# Mutations in a minibinder against a bacterial DUF1016 N-terminal domain-containing protein

The target is a bacterial DUF1016 N-terminal domain-containing protein.

Target sequence: MKPLSRNLKATSSLDFVREIKQIINTGRNSAYSAVNSAMIATYWNIGRKIIEEEQQGKERAEYGKELIKMLAQELTHEFGNGFSERYLRAFRKFYLVMPNFEIWKSRFPNLTWTHVFRTLRVGDETAIRWYLENASRETWSVRTLSRNISTQYYERHFQQPEVSKNNDISQRRPDKKEILKSPLIAEFLGFKPDESYSERDLE

Starting binder sequence: MLTKKEVAEKIEEWKKLPEEEAMDEVSVIAMSWSFNGEAATEESKEIIKEMSKALGDNGESPLAKELIKEIEES

Predicted starting complex, target first:
Amino acid sequence: MKPLSRNLKATSSLDFVREIKQIINTGRNSAYSAVNSAMIATYWNIGRKIIEEEQQGKERAEYGKELIKMLAQELTHEFGNGFSERYLRAFRKFYLVMPNFEIWKSRFPNLTWTHVFRTLRVGDETAIRWYLENASRETWSVRTLSRNISTQYYERHFQQPEVSKNNDISQRRPDKKEILKSPLIAEFLGFKPDESYSERDLE
Amino acid sequence: MLTKKEVAEKIEEWKKLPEEEAMDEVSVIAMSWSFNGEAATEESKEIIKEMSKALGDNGESPLAKELIKEIEES
Repeated sequence: MKPLSRNLKATSSLDFVREIKQIINTGRNSAYSAVNSAMIATYWNIGRKIIEEEQQGKERAEYGKELIKMLAQELTHEFGNGFSERYLRAFRKFYLVMPNFEIWKSRFPNLTWTHVFRTLRVGDETAIRWYLENASRETWSVRTLSRNISTQYYERHFQQPEVSKNNDISQRRPDKKEILKSPLIAEFLGFKPDESYSERDLE
Repeated sequence: MLTKKEVAEKIEEWKKLPEEEAMDEVSVIAMSWSFNGEAATEESKEIIKEMSKALGDNGESPLAKELIKEIEES
């Protein structure tokens, strides 16, 4: 009787099973990533179409409000609850904040729809873009992103009180001015700061 | 579709989050099911309602009420 031999066989079988589980999980993660990419692209395009339709109806100031309501009813009837008015407004806002999706998608492939959805309730469009860009660049989890939003990380690092500027901060703040006033980042993300957000027909 | 075991596991995981974060996760599940063509079954609606109740103050929080209303209207 050799219990040691039996234990070695059980250990080898566990290693094999572990390897198979890893293969399955890798495949699941790839599928999850593909679904998230498709959701982000689809919701961005829905937002684009809403904005384009609203712009064509500029002469009718009420048109935009009734458009989202009608669209939510039609899409909810056909596709279910994922298209209520609050989601459609989120898709619309996503397009307004990130109008150049092709560049955004190729540069920030590690974001999920949850990352995007979480940031859209931030009131300042510049802050939204900053949080999304840094979440992608630094590979923040949704939890890390949420904490940084809730503690106002962007606002604390770029909206410093005057009293702290006297501590040689100027020598270490080229990134702050570069980030806050960088037209290259805005152009790279496709943001047009004066057009889409303040259209008088979108109220 | 999530199994009953998977639903329980996600509820236990997401109870550790602030409510807004947990309810965003539930909302995104509902959106993902609708996107994949799995929404609109009574089973899927009951799962979303169960999660909303467990994670949104037994269904009484404003976020949970809103999501449950959306589910019942779809």

All structures and binding changes described here are computational predictions, not experimental observations.

## Round 1: W14Y, M31Q and I71V

Consider W14Y, M31Q and I71V, which together improve predicted binding over the starting design. In binder helix 2, Met31 lies against the target's Tyr43, Tyr87, Phe91 and Trp113. Gln31 stays against Tyr87 and Trp113, hydrogen-bonds to Trp113, and bonds through its backbone to Tyr43. An amide plausibly suits these aromatic residues because they also carry polar groups, although its contribution is not isolated. Binder position 14 makes no lasting contact before or after, and Val71 only grazes the target's Asn81, where Ile71 rested. This variant becomes the current lead.

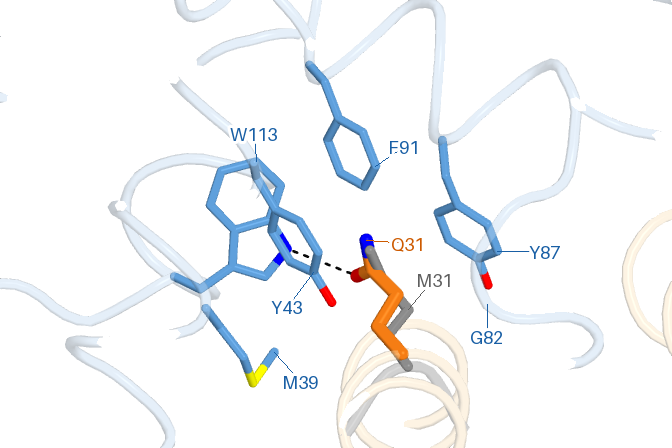
M31Q among target Tyr43, Tyr87, Phe91 and Trp113, with the old side chain gray, the new one orange and target residues blue. Throughout, dashed lines are the polar contacts of just the one model drawn; only those that persist from model to model count as bonds in the text.

## Round 2: L17F

The sequence containing L17F is predicted to bind about as tightly as the current lead. Leu17, in a binder loop, only brushes the target's Arg143, whereas the larger phenylalanine lies against it. The closer contact brings no evident benefit, so leucine stays.

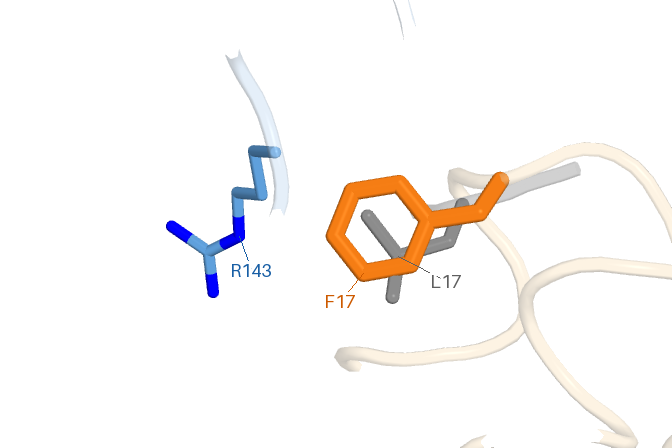
L17F beside target Arg143.

## Round 3: Y14R, E20D, Q31A and E70V

For the variant with Y14R, E20D, Q31A and E70V, predicted affinity falls far below that of the current lead. No reliable bound structure emerges, so only the old contacts offer clues. Alanine cannot reproduce binder Gln31's hydrogen bond to target Trp113, and valine cannot replace binder Glu70's bonds to target Ser84 and Arg86. Shortening binder Glu20 may also strain its salt bridge with target Arg121. The mutations are discarded.

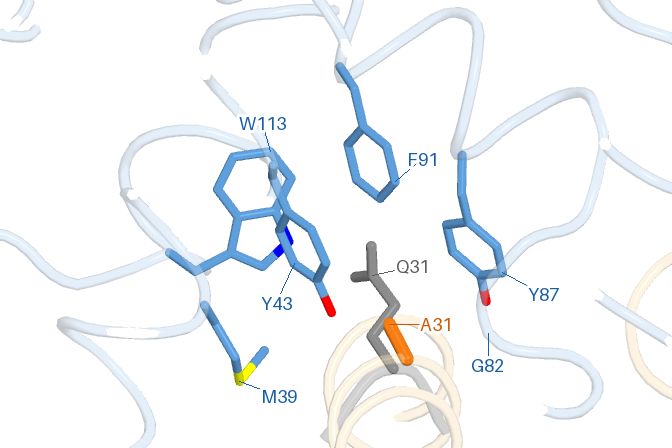
Q31A, overlaid on the earlier pose, near target Tyr43, Tyr87 and Trp113.

## Round 4: D24Y

The predicted effect of D24Y on binding is strongly unfavorable. Asp24, in binder helix 2, rests on the target's Phe117 and forms a salt bridge with its Arg121. Tyrosine lies against target Phe117, Arg118 and Arg121 and hydrogen-bonds to the last, but carries no charge. Nearby, binder Glu20, Ser27 and Val28 lose packing contacts. Lost charge pairing and added bulk are both plausible causes, and Asp24 is retained.

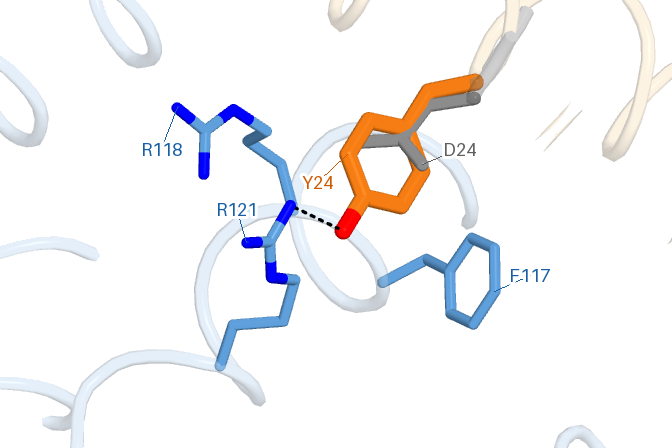
D24Y beside target Phe117, Arg118 and Arg121.

## Round 5: Q31F

Consider Q31F, which greatly worsens predicted binding. The variant cannot be placed on the target with confidence. Phenylalanine lacks the amide with which binder Gln31 can hydrogen-bond to target Trp113, and its rigid ring may fit poorly where flexible methionine and glutamine are both accommodated. Aromatic surroundings do not necessarily favor another aromatic ring. Gln31 stays.

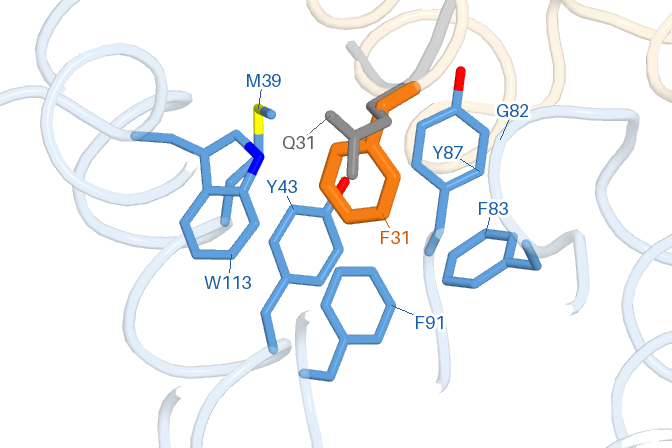
Q31F, overlaid on the earlier pose, among target Tyr43, Phe83, Tyr87 and Trp113.

## Round 6: A40H

The sequence containing A40H is predicted to bind more tightly than the current lead. Ala40, in a binder loop, has no steady contact with the target. Histidine reaches far enough to hydrogen-bond to the backbone of target Glu78 and to rest against Phe79. The gain probably comes from giving an unused position a foothold while preserving the main contacts. A40H joins the current lead.

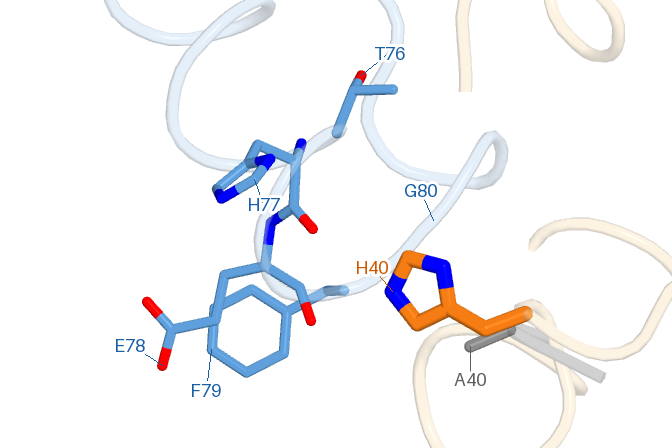
A40H near target His77, Glu78 and Phe79.

## Round 7: E25H

For the E25H variant, predicted affinity stays about level with the current lead. Glu25, in binder helix 2, forms a salt bridge with target Arg118, while histidine only skims target Thr114 and Val142. The bridge may be dispensable because binder Glu21 and Asp24 also pair with Arg118, and Glu21 gains a bridge to target Arg143. The current lead is unchanged.

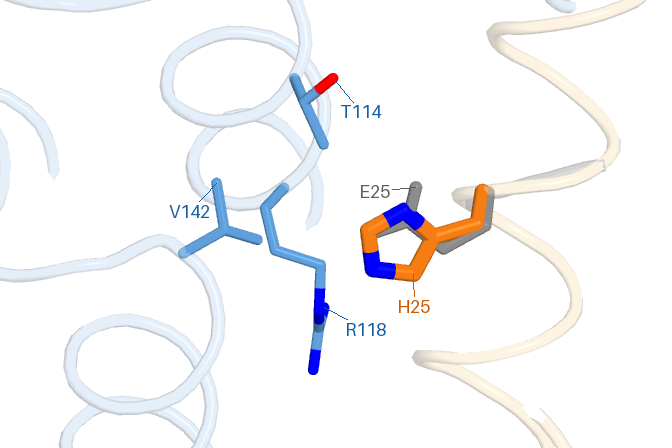
E25H near target Thr114, Arg118 and Val142.

## Round 8: N36Q, A39S and S74A

The computed effect of N36Q, A39S and S74A on binding is strongly unfavorable. Locally the changes look mild: binder Gln36 settles against target Val35, Ser39 remains in light contact, and Ala74 touches target Gly80 as well as Asn81. Elsewhere, however, binder Gln31 loses its backbone bond to target Tyr43, and binder Ser34 loses its hydrogen bond and packing with target Gly82. These losses may contribute, but they do not clearly explain so large a drop. None of the mutations is kept.

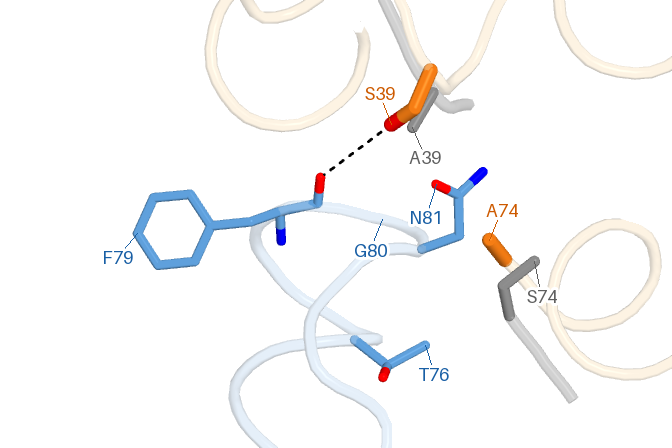
S74A and A39S near target Phe79, Gly80 and Asn81.

## Round 9: D24E, E25M and E70P

Consider D24E, E25M and E70P, which together sharply weaken predicted binding and leave no dependable model of the complex. Lengthening binder Asp24 keeps its charge but may misalign it with target Arg118 and Arg121, while Met25 cannot form a salt bridge. Proline removes binder Glu70's charge pairing with target Arg86 and may distort helix 4. These effects cannot be separated, and the variant is set aside.

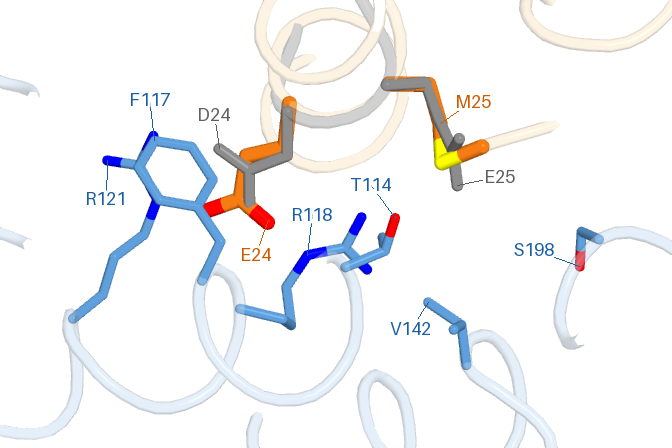
D24E and E25M, overlaid on the earlier pose, near target Phe117, Arg118 and Arg121.

## Round 10: K10L, D24E and F35H

The sequence containing K10L, D24E and F35H is predicted to bind far more loosely, and its placement is uncertain. In the current lead, Phe35 of helix 2 covers a largely nonpolar patch formed by target Val35, Ala38, Met39 and Thr42. Smaller, more polar histidine probably suits it less well, though D24E could also be responsible. Binder Lys10 has only a glancing contact to lose, with target Glu203. The current lead stands.

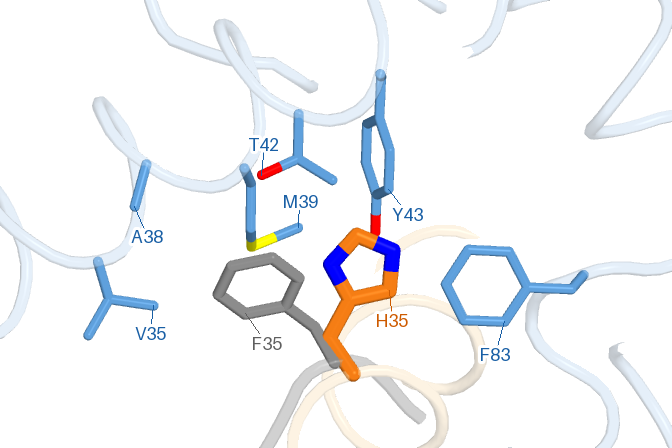
F35H, overlaid on the earlier pose, near target Val35, Ala38, Met39 and Thr42.

## Round 11: E21W, L67D, E70S and S74H

For the variant with E21W, L67D, E70S and S74H, predicted affinity falls steeply. Binder Trp21 still lies against target Arg118 and Ser146 but forfeits glutamate's salt bridge. Binder Asp67 only grazes target Arg86, Ser70 loses the bonds to target Ser84 and Arg86, and His74 makes no lasting contact. The binder shifts, plausibly because helix 4 is no longer anchored. New contacts with target Leu184 and Phe188 do not compensate, and the variant is dropped.

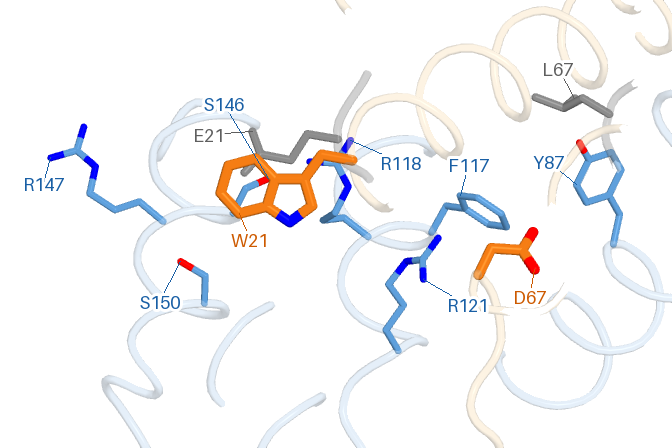
E21W and L67D with target Arg118, Arg121 and Ser146.

## Round 12: E25W, F35I and E70Q

The predicted effect of E25W, F35I and E70Q is strongly unfavorable, with no trustworthy bound arrangement. The mutations remove the binder's charges at positions 25 and 70, opposite target Arg118 and Arg86, and replace the Phe35 ring with a shorter, branched side chain. Since Glu25 proved replaceable in round 7, positions 35 and 70 are likelier causes, although tryptophan's bulk could also matter. Nothing is carried forward.

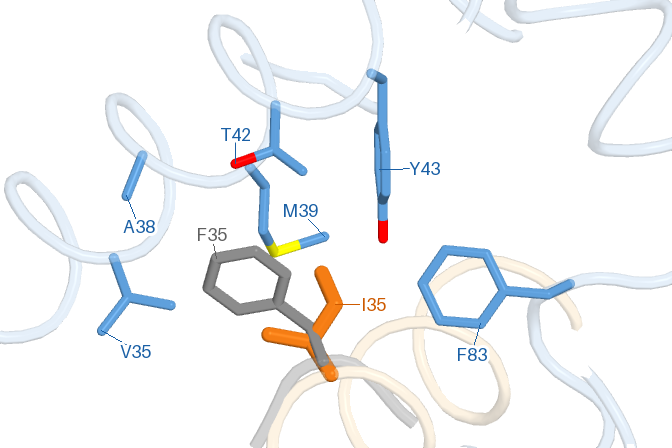
F35I, overlaid on the earlier pose, near target Ala38, Met39 and Thr42.

## Round 13: D24F

Consider D24F, which makes predicted binding far worse and yields no reliable complex. Phenylalanine cannot maintain binder Asp24's salt bridges with target Arg118 and Arg121. Together with D24Y, this suggests that the site favors a compact acid over an aromatic ring, despite the neighboring target Phe117. Asp24 remains.

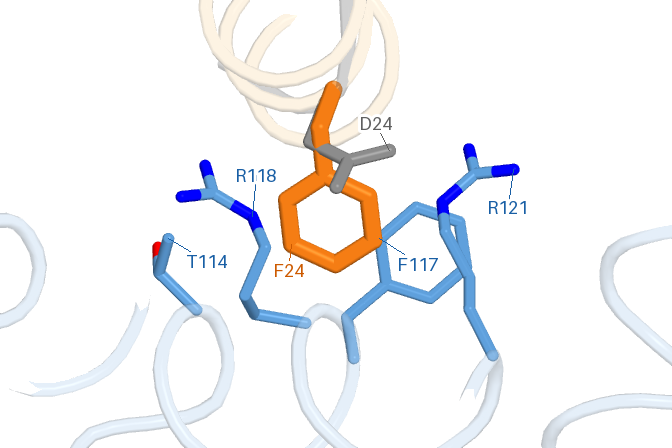
D24F, overlaid on the earlier pose, beside target Phe117, Arg118 and Arg121.

## Round 14: M23L, E25H, W33F and L67I

The sequence containing M23L, E25H, W33F and L67I is predicted to bind more tightly. In binder helix 2, Phe33 meets target Phe188, whereas Trp33 had no steady partner. Position 23 stays out of contact, His25 again gives up the bridge to target Arg118, and Ile67 touches target Arg86 more lightly than leucine did.

Elsewhere, binder Asp24, Val28 and Phe35 gain packing against target Arg121, Phe117 and Tyr43, respectively, while binder Gln31 loses its backbone bond to Tyr43 and its packing against Trp113. Better nonpolar contact overall may explain the gain, but no single mutation can be credited, and E25H alone was neutral. All four enter the current lead.

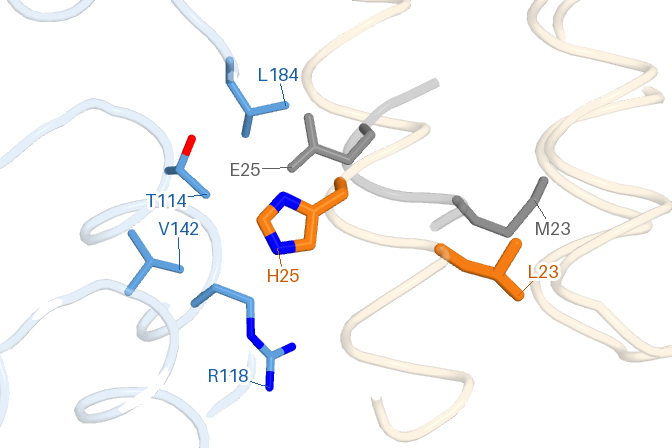
E25H and M23L with target Thr114, Arg118, Val142 and Leu184.

## Round 15: L17V, E20D and S34E

For the variant with L17V, E20D and S34E, predicted affinity drops far below the current lead's. Ser34, in binder helix 2, hydrogen-bonds to the backbone of target Phe79 and Gly82. Glutamate loses these bonds and lies against target Phe83 and Tyr87. Binder Asp20 pairs with target Arg118 instead of Arg121, Val17 scarcely reaches target Arg143, and the binder shifts. A long, charged side chain may be unable to sit as close to the target backbone as serine, though the other mutations may contribute. The variant is discarded.

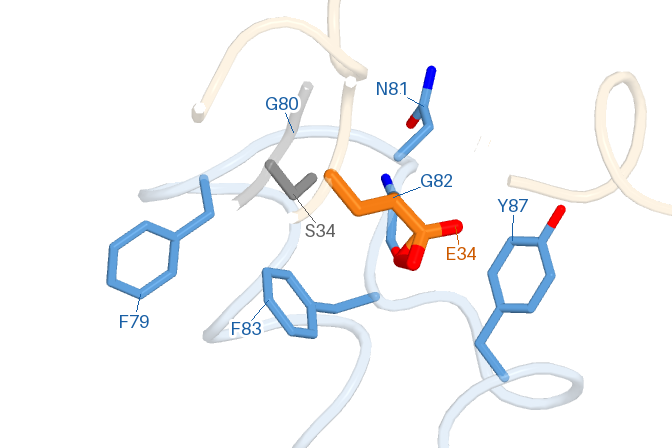
S34E near target Phe79, Gly82, Phe83 and Tyr87.

## Round 16: V7E, Y14R, S27D and E70L

The modelled effect of V7E, Y14R, S27D and E70L on binding is strongly unfavorable, and the binder cannot be positioned reliably. Positions 7 and 14, in binder helix 1, have no steady target contacts in the current lead but could affect the fold. Aspartate may disrupt binder Ser27's hydrogen bonds to target Arg86 and Tyr87, while leucine cannot make Glu70's polar bonds to target Ser84 and Arg86. The current lead is retained.

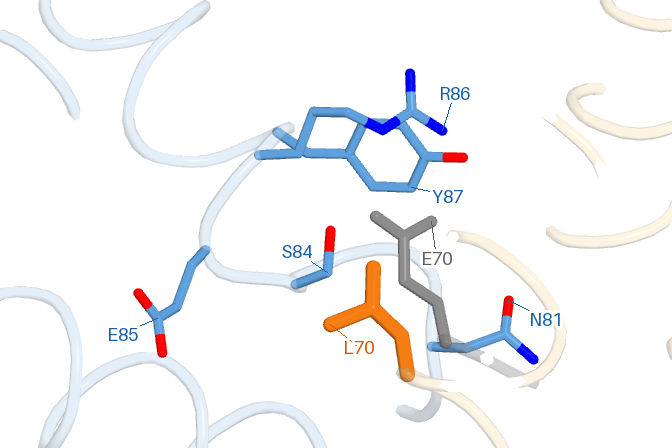
E70L, overlaid on the earlier pose, near target Ser84 and Arg86.

## Round 17: E9K

Consider E9K, which leaves predicted binding essentially unchanged. Neither glutamate nor lysine at this position in binder helix 1 holds a contact with the target, which probably explains why even a charge reversal is tolerated. The mutation is not adopted.

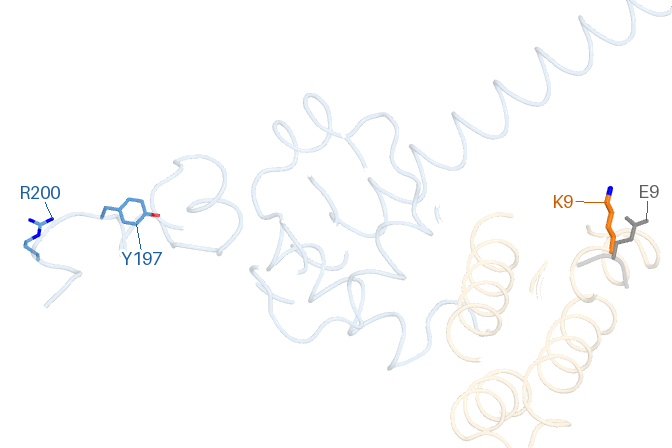
E9K with target Tyr197 and Arg200.

## Round 18: E9L, K10H, F35I and I67T

The sequence containing E9L, K10H, F35I and I67T is predicted to bind more loosely. Binder Phe35 spans target Ala38, Met39, Thr42 and Tyr43, but isoleucine reaches only Tyr43. Binder His10 gains contact with target Pro183 and Pro193, Thr67 hydrogen-bonds to target Arg86, and Leu9 remains out of contact. Losing the ring's coverage plausibly outweighs these additions, and the mutations are not kept.

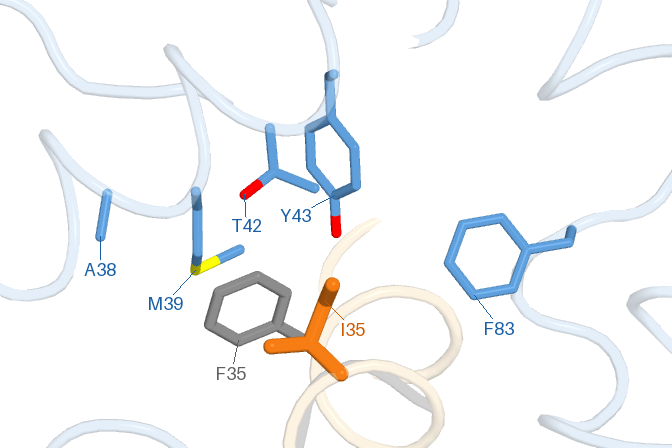
F35I near target Ala38, Met39, Thr42 and Tyr43.

## The final design and what the target favors

The best design is that of round 14, which carries W14Y, M23L, E25H, M31Q, W33F, A40H, L67I and I71V. It is predicted to bind far better than the starting design, and its interface is modelled with confidence.

Final binder sequence: MLTKKEVAEKIEEYKKLPEEEALDHVSVIAQSFSFNGEAHTEESKEIIKEMSKALGDNGESPLAKEIIKEVEES

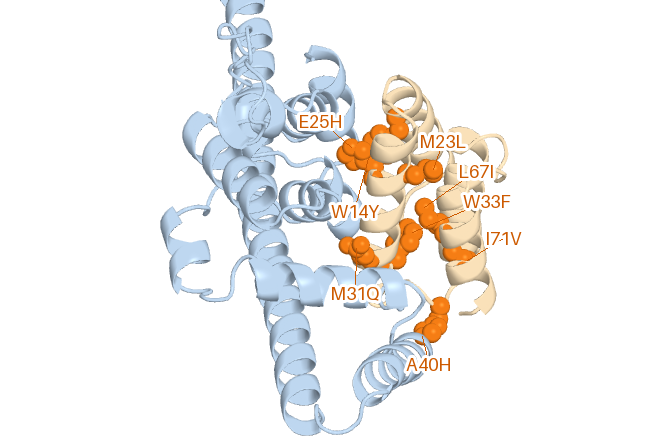
The final complex, with the target pale blue, the binder pale orange and side chains that differ from the start as orange spheres.

The predictions favor an interface carried mainly by binder helix 2. Acids at positions 20 and 24 meet the target's arginines, with the clearest evidence for a compact aspartate at 24, paired with Arg118 and Arg121. Small serines at 27 and 34 supply close hydrogen bonds, Val28 rests on target Trp113 and Phe117, and Gln31 brings a flexible, polar side chain to Trp113. Phenylalanine at 35 covers the patch around target Met39, and another at 33 reaches target Phe188. Beyond this helix, the predictions favor histidine at 40, bonded to the backbone near target Glu78, and glutamate at 70, paired with target Ser84 and Arg86.

Aromatic replacements at binder positions 24 and 31 are the changes most clearly to avoid. Every variant that replaces binder Glu20, Ser27, Ser34, Phe35 or Glu70 also has weaker predicted binding, although each carries other mutations too. By contrast, the single substitutions at positions 9, 17 and 25 make little predicted difference.